The target is bacterial thioredoxin: MNVIELTNRTFSKIVAQNALVVVDFWAEWCEPCKSFAKVIEQLAPKYSDVVFGSVDIDREQDLATDFAIRSVPTILILKQQVVVYADSGALTESVLTELIDQAKALDISKLTP

The starting binder is a nanobody: EVQLVESGGGLVQPGGSLRLSCTASGMIDNPNVMGWYRQAPGNQRELAATISSDGDTNYADSVKGRFTISRDKNTVYLQMNSLKPEDTAVYYCHLLRYITGGLIEFYWGQGTQVTVSS

This is the structural model for those sequences.
């Protein structure tokens, strides 16, 4: 449970308040996005320490522009407000699990100037 | 890379007509879906009309019977008749390209203002 809808008004607060956030950019006209959303829904209960969010790119045009989203589905993973993964395409549950585990292990202090 | 160039907006009296056009340029021919969305002040962007490369059309209920969408490969047209003040909005050209692997690329134009004075 617990994929939350992110908007231009709530995005920064959620990202600031949570160490690890996984964001799914989607659109109503995107059928592959619906299949990927089910993967996320299946995975989310396994990670109580990760916030899973969704962004409707037609409603949240500023967010889509800010992150240069040109295709859907697109996934971002943010750790401590730093984008550590960004790519287009639906991921399998096993690939997404591996990316989240890698993000948890990543030392952000080594990435900042 | 891909650019959408809109034209045809302007000021018109209620009951009047306008014809919008939009041409996709760059490295894209015959996109899978083209169309228009519109956004009135204070509202969210909403669908007005779309047309697929196969000619399938979709219209918002609010414009059915008054708007006609048509297309010639990478150029899409919107004939807007019997315009009403509630049609006042910025009209954005929209384009979808289907990619292998279930990925959908999308593009927006910069928008063209349509104003129907009451």
């Amino acid at each position: 449970m617990n994929v939350i809808e992110l908007t231009n008004r709530t995005f920064s607060k959620i990202v600031a308040q949570n160490a690890l956030v996984v964001v799914d950019f989607w659109a109503e006209w995107c059928e592959p996005c619906k299949s990927f959303a089910k993967v996320i829904e299946q995975l989310a209960p396994k990670y109580s320490d990760v916030v899973f969010g969704s962004v409707d790119i037609d409603r949240e045009q500023d967010l889509a522009t800010d992150f240069a989203i040109r295709s859907v589905p697109t996934i971002l993973i943010l750790k401590q407000q730093v984008v550590v993964y960004a790519d287009s395409g639906a991921l399998t549950e096993s690939v997404l699990t591996e990316l989240i585990d890698q993000a948890k292990a990543l030392d952000i202090s080594k990435l900042t100037p | 890379e891909v650019q959408l160039v809109e034209s045809g907006g302007g000021l018109v009296q209620p009951g009047g007509s306008l014809r919008l056009s939009c041409t996709a340029s760059g490295m894209i021919d015959n996109p899978n879906v083209m169309g228009w969305y519109r956004q009135a002040p204070g509202n969210q962007r909403e669908l007005a009309a779309t047309i697929s490369s196969d000619g399938d059309t979709n219209y918002a209920d609010s414009v059915k019977g008054r708007f006609t969408i048509s297309r010639d490969k990478n150029t899409v047209y919107l004939q807007m008749n019997s315009l009403k003040p509630e049609d006042t909005a910025v009209y954005y050209c929209h384009l979808l390209r289907y990619i292998t692997g279930g990925l959908i690329e999308f593009y927006w134009g910069q928008g063209t203002q349509v104003t129907v004075s009451s």

The site consists mostly of target loops, around Trp29 and Cys30, Ile69 to Pro73, and Gly89 and Ala90. The nanobody meets it chiefly through CDR3, its third antigen-binding loop, where Ile104 and Phe106 form backbone hydrogen bonds with target Val72 and Arg70, respectively. Residues are numbered sequentially, without an antibody numbering scheme.

All structures and binding effects here are predicted, not measured. Each round applies swaps to the incumbent, the best binder so far, and is judged against it.

## Round 1

Leu96Phe and Phe106Leu trade an aliphatic and an aromatic side chain. Both original residues touch target Trp29, and Phe106 also meets target Ile57, Ile69, Arg70 and Ser71.

The pair is computed to be unfavorable, and no reliable binding pose emerges. Leucine may be unable to cover the surface that the ring at 106 spans.

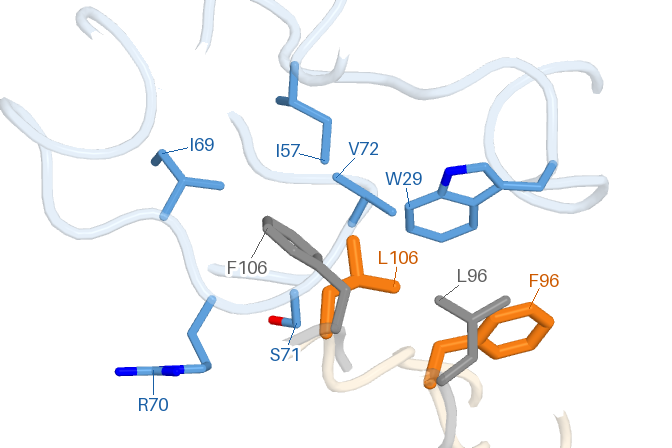
Phe106Leu and Leu96Phe overlaid on the earlier pose near target Trp29 and Ile69, with old side chains gray, new ones orange and target residues blue. The close-ups each come from a single predicted structure, whose polar contacts are dashed; the discussion ignores those that don't recur across predictions.

## Round 2

Ile104Phe enlarges a residue lying against target Trp29 and Cys30, while Tyr107Lys replaces a ring resting on target Arg70.

Together they are computed to be unfavorable, leaving the binder's placement uncertain. Crowding at 104 and repulsion between lysine and arginine are both plausible.

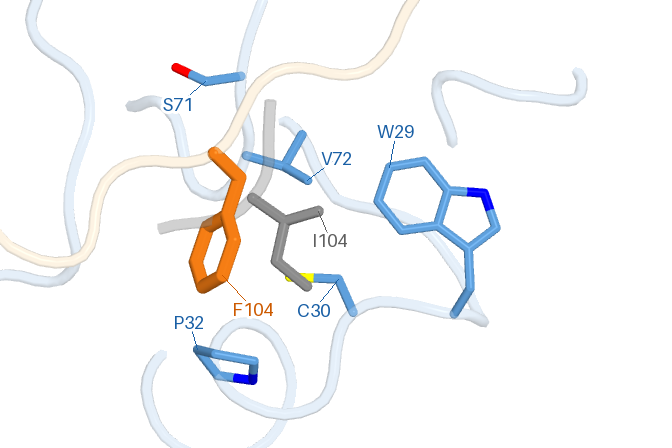
Ile104Phe on the earlier pose, beside target Trp29, Cys30 and Pro32.

## Round 3

Thr57Ile alters a CDR2 residue with no stable target contact. Phe106Gln replaces the ring that meets target Trp29 and Ile69.

The computed effect is unfavorable, with no dependable pose. Putting a polar amide against a largely hydrophobic patch is the likelier cost.

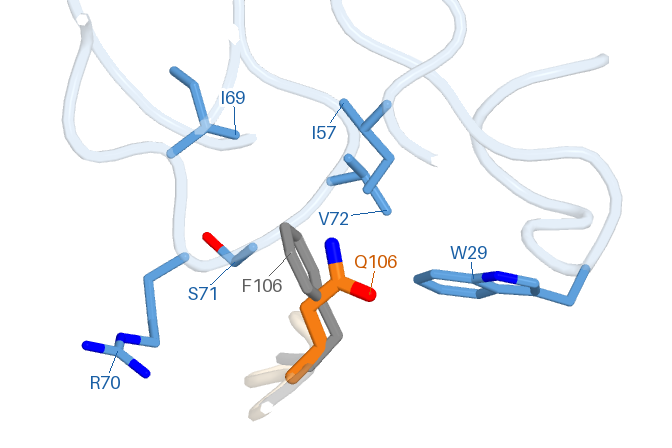
Phe106Gln on the earlier pose, among target Trp29, Ile57 and Ile69.

## Round 4

Leu103Arg comes with Tyr107Gly. The leucine touches target Ser71, Val72 and Ser88, and the tyrosine touches target Arg70.

This combination is computed to be unfavorable, and its contacts are unresolved. Arginine may suit the leucine's niche poorly, or glycine may loosen the loop.

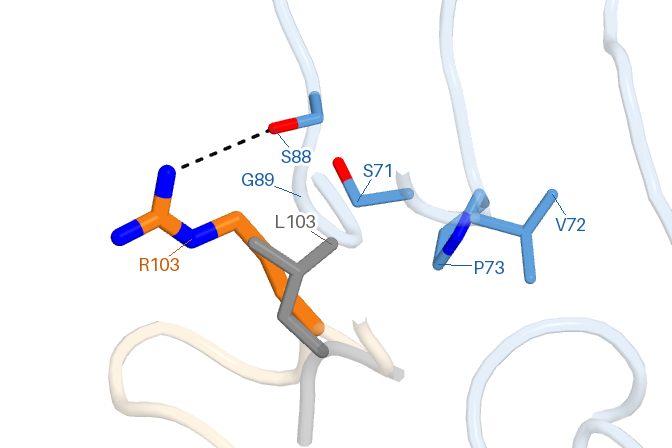
Leu103Arg near target Ser71, Val72 and Ser88.

## Round 5

Ile104Thr and Phe106His put polar groups on both residues whose backbones pair with the target. Both old side chains touch target Trp29.

The swaps are computed to be unfavorable, and no clear pose forms. Backbone pairing probably needs support from hydrophobic side chains.

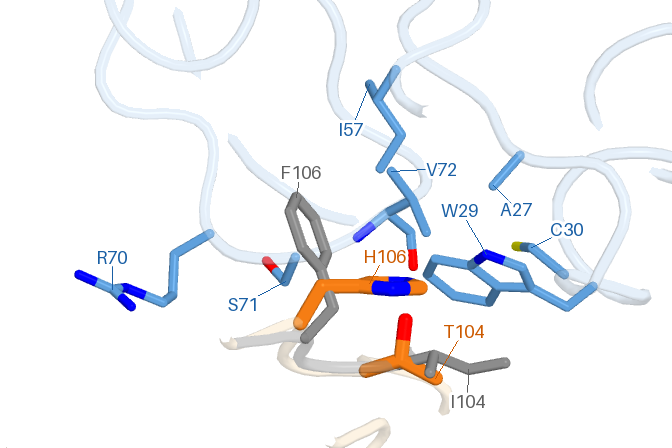
Phe106His and Ile104Thr on the earlier pose, near target Trp29, Arg70 and Val72.

## Round 6

Leu96Trp and Leu103Trp enlarge residues touching target Trp29 and Ser88, respectively. Phe106Asp puts an acid where the ring meets target Ile57 and Ile69.

The trio is computed to be unfavorable and cannot be placed reliably. Burying a charge could be costly, as could the added bulk.

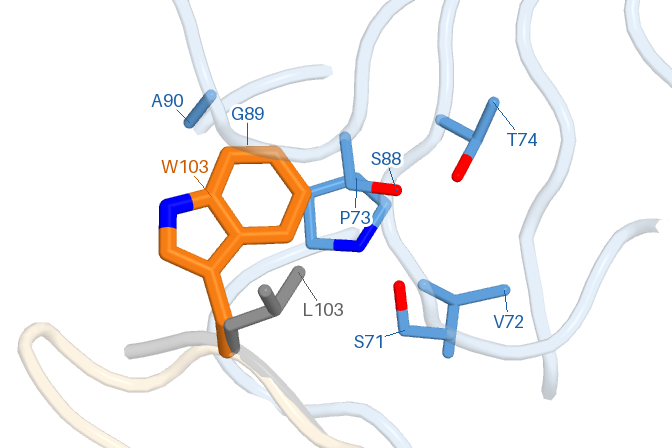
Leu103Trp on the earlier pose, near target Ser71, Pro73 and Ser88.

## Round 7

Gly102Ser changes a residue that only grazes target Pro32, Val72 and Pro73. Ile104Val trims one carbon beside target Trp29 and Cys30.

The pair is computed to be favorable, and this variant becomes the incumbent. Ser102 rests on target Ala90 and forms a backbone hydrogen bond with it. Val104 keeps isoleucine's contacts and adds target Pro32. Binder Leu103 gains target Gly89, while binder Tyr107 leaves target Arg70. The loop may be seating more snugly, though neither swap can be credited alone.

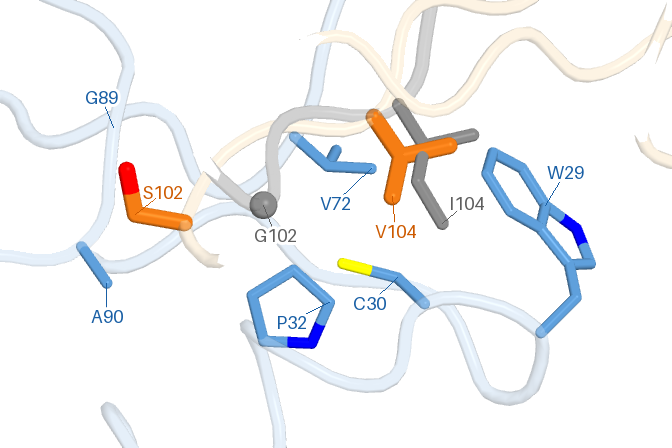
Ile104Val and Gly102Ser with target Trp29, Pro32 and Ala90.

## Round 8

Leu96Phe and Phe106Leu return on the new incumbent. Both old residues still touch target Trp29, and Phe106 now also reaches target Val72.

Here the computed effect is strongly unfavorable, with no trustworthy pose. The added backbone bond apparently cannot compensate for this exchange.

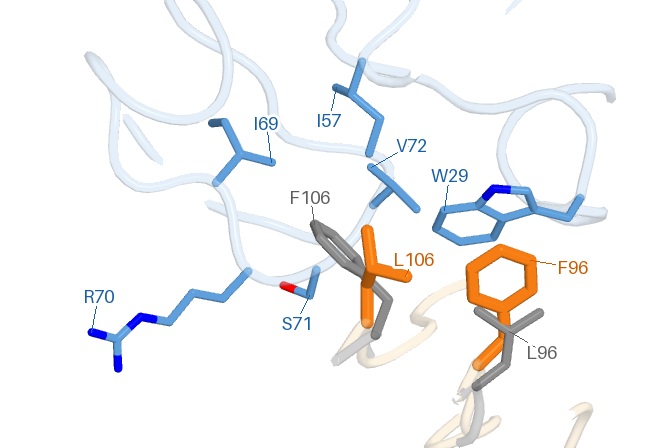
Phe106Leu and Leu96Phe on the earlier pose, near target Trp29, Ile69 and Val72.

## Round 9

Leu96Tyr places a ring where leucine touches target Trp29. Tyr107Glu changes a residue that now lacks a steady partner.

Computed to be favorable, both swaps carry forward. Tyr96 still touches target Trp29 and Glu107 has no stable contact, so the contacts do not explain the gain. Aromatic packing or longer-range attraction to target Arg70 might contribute.

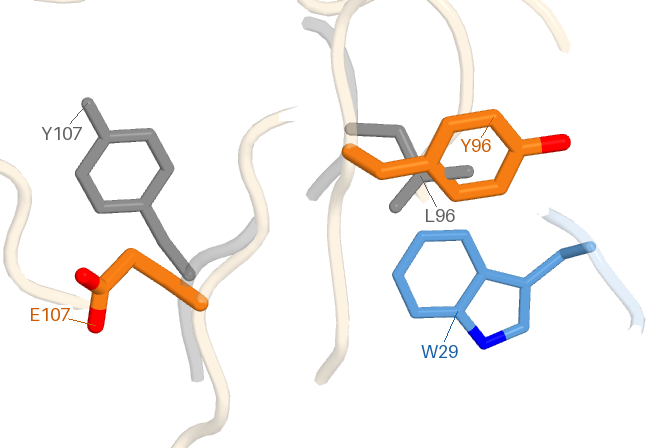
Leu96Tyr and Tyr107Glu with target Trp29.

## Round 10

Tyr96Phe removes a hydroxyl beside target Trp29. Val104Trp puts a double ring where valine meets target Trp29, Cys30 and Pro32.

The result is computed to be strongly unfavorable, and the pose becomes uncertain. Tryptophan probably cannot fit while the backbone stays paired with target Val72.

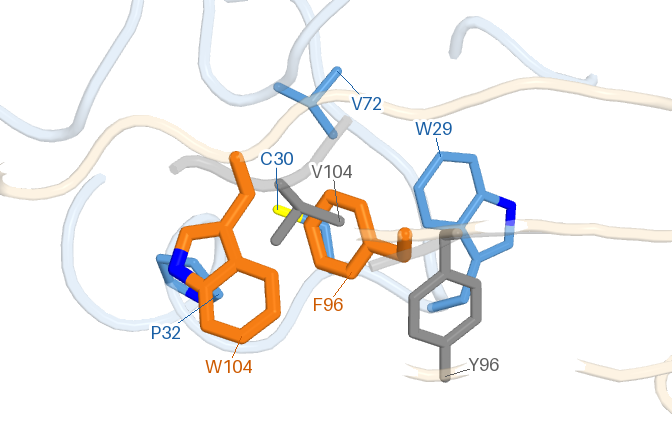
Val104Trp and Tyr96Phe near target Trp29, Cys30 and Pro32.

## Round 11

Tyr98Val shrinks a residue touching target Pro32. Val104Gly removes the side chain lying against target Trp29, Cys30 and Pro32.

These swaps are computed to be highly unfavorable, giving no reliable pose. Lost packing and a more flexible backbone are likely causes.

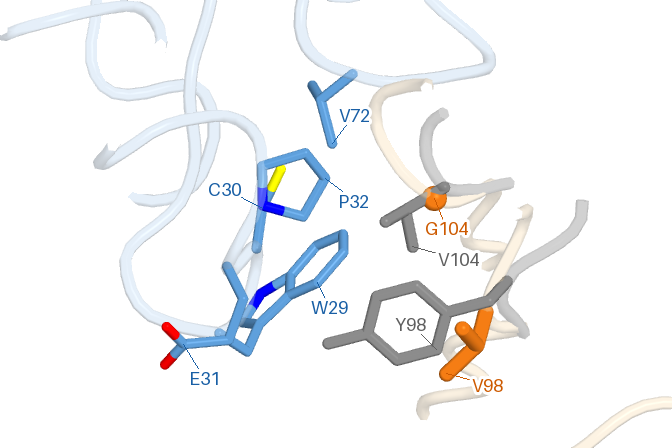
Val104Gly and Tyr98Val on the earlier pose, near target Trp29 and Pro32.

## Round 12

Tyr96Arg and Phe106His replace two rings that touch target Trp29, the second also reaching target Ile57 and Ile69.

The computed outcome is strongly unfavorable, with the complex poorly defined. Histidine may be too polar at 106 despite its ring, although arginine's share cannot be separated.

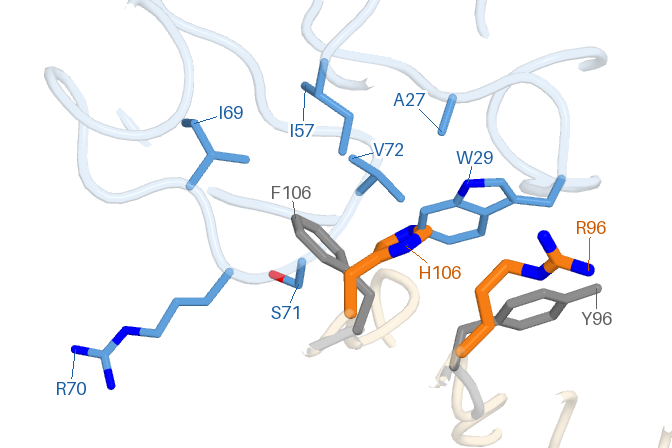
Phe106His and Tyr96Arg on the earlier pose, near target Trp29, Ile57 and Ile69.

## Round 13

Tyr96Phe, beside target Trp29, joins Leu103Val, which shortens a residue touching target Ser71, Ser88 and Gly89.

The change is computed to be roughly neutral, so the incumbent stays. Phe96 keeps target Trp29, Val103 retains only target Ser88, and binder Arg45 loses target Gln61. Phenylalanine seems tolerated at 96, which points toward its companion swaps as the trouble in rounds 1, 8 and 10.

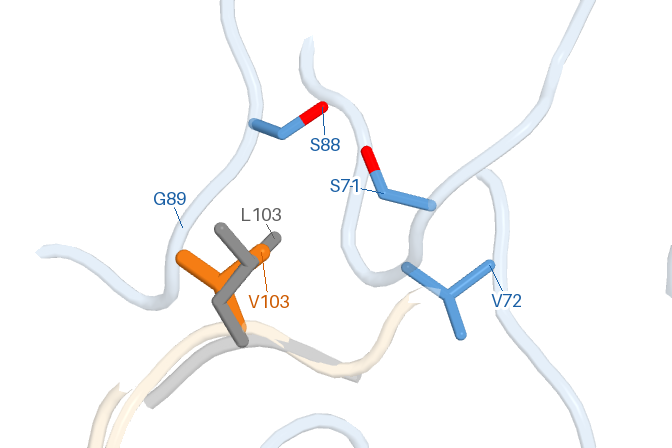
Leu103Val near target Ser71, Ser88 and Gly89.

## Round 14

Tyr96Glu replaces the ring against target Trp29 with an acid. Leu103Tyr enlarges the residue covering target Ser71, Ser88 and Gly89.

This pairing is computed to be favorable and enters the incumbent. Both positions keep their partners. Binder Tyr37 gains target Trp29, while binder Ser102 loses its packing against target Ala90. Tyrosine may cover the small residues near 103 better, but its contribution is not isolated.

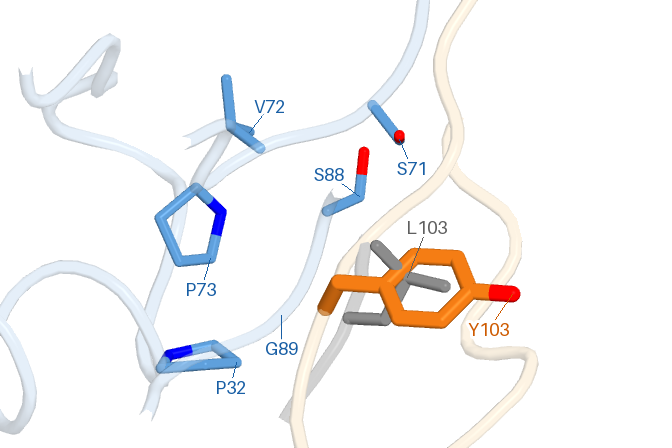
Leu103Tyr near target Ser71, Ser88 and Gly89.

## Round 15

Glu96Tyr restores the ring beside target Trp29. Tyr98Thr changes a residue now without steady contact, and Gly101Asp one that only brushes target Pro32.

The set is computed to be favorable, and all three are kept. Each new residue contacts the target much as its predecessor does, leaving the gain unexplained.

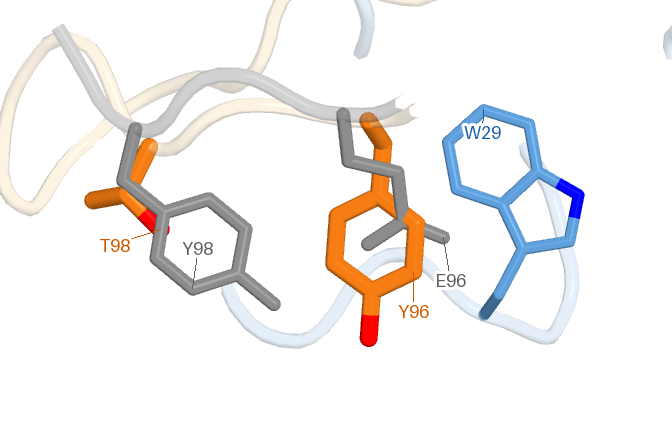
Glu96Tyr and Tyr98Thr with target Trp29.

## Round 16

Tyr103His alters the ring over target Ser71, Ser88 and Gly89. Val104Ile returns a carbon beside target Trp29, Cys30 and Pro32.

The computed effect is strongly unfavorable. His103 hydrogen-bonds to target Ser71 and touches target Ser88, but both it and binder Ser102 lose target Gly89. Ile104 keeps valine's contacts. The new hydrogen bond may not repay the lost packing, or isoleucine may subtly crowd the loop.

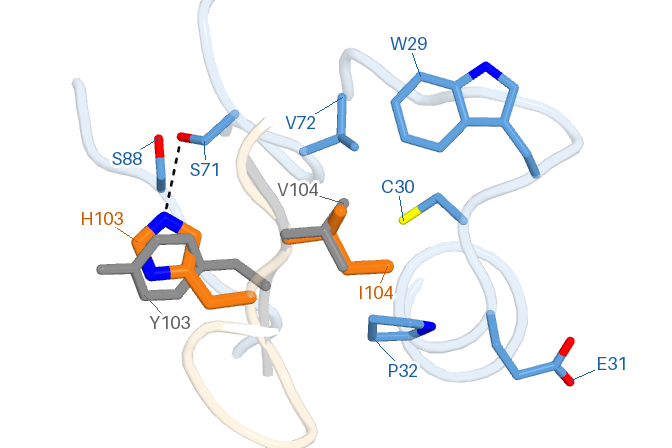
Val104Ile and Tyr103His near target Trp29, Ser71 and Ser88.

## Round 17

His94Leu removes a ring touching target Trp29. Val104His adds one where valine meets target Trp29, Cys30 and Pro32.

Together these are computed to be highly unfavorable, and no dependable pose remains. Histidine is probably too large and polar for 104, though losing binder His94 may also matter.

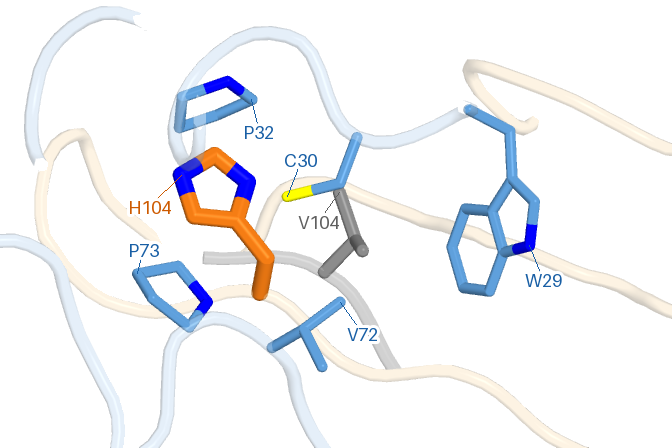
Val104His near target Trp29, Cys30 and Val72.

## Round 18

Asp101Ile changes a residue skimming target Pro32, and Val104Ala shortens the side chain against target Trp29, Cys30 and Pro32.

The swaps are computed to be strongly unfavorable. Ile101 remains peripheral, while Ala104 keeps its backbone bond to target Val72 but loses all three packing partners. Alanine is probably too small to fill the space.

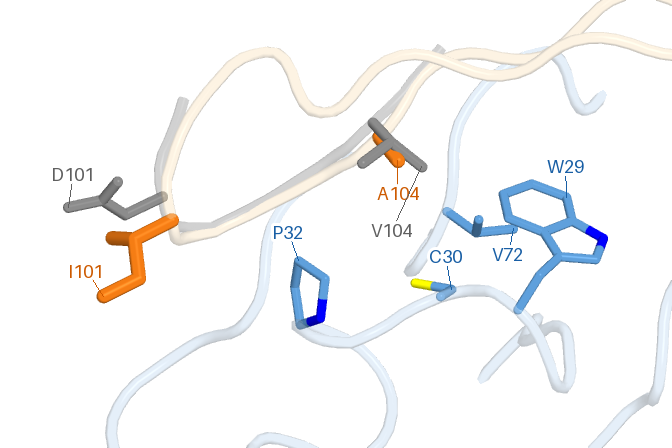
Val104Ala and Asp101Ile near target Trp29, Pro32 and Val72.

## The resulting design

The best design overall is the incumbent from round 15: EVQLVESGGGLVQPGGSLRLSCTASGMIDNPNVMGWYRQAPGNQRELAATISSDGDTNYADSVKGRFTISRDKNTVYLQMNSLKPEDTAVYYCHLYRTITDSYVEFEWGQGTQVTVSS

It carries Leu96Tyr, Tyr98Thr, Gly101Asp, Gly102Ser, Leu103Tyr, Ile104Val and Tyr107Glu. Its predicted binding is far more favorable than that of the starting nanobody, and its interface is modelled with confidence.

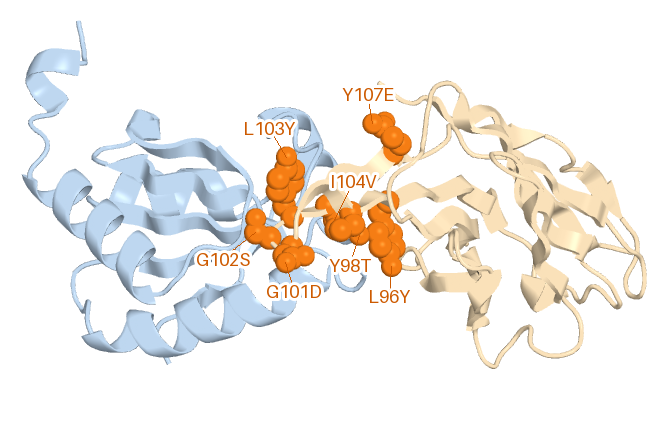
The final complex, with the target pale blue, the binder pale orange and side chains that differ from the start as orange spheres.

## What this target wants

The predictions favor a CDR3 held by backbone hydrogen bonds from binder Ser102, Val104 and Phe106 to target Ala90, Val72 and Arg70, respectively. Position 104 prefers a compact, branched hydrophobe, with valine fitting against target Trp29, Cys30 and Pro32. Position 106 prefers phenylalanine, spanning target Trp29, Ile57 and Ile69 to Val72.

Nearby positions allow more variety. Binder Tyr103 covers target Ser71, Ser88 and Gly89, and binder His94 and Tyr96 lie against target Trp29, although 96 accepts quite different side chains. In the final model, binder Glu107 also forms a salt bridge with target Arg70, while framework Gln44 touches target Arg59 and framework Arg45 hydrogen-bonds to target Gln61.

Because the swaps come in groups, these preferences are inferred from recurring patterns. The predictions argue most consistently against replacing binder Phe106 with a smaller or polar residue, and against making position 104 bulky, polar or smaller than valine.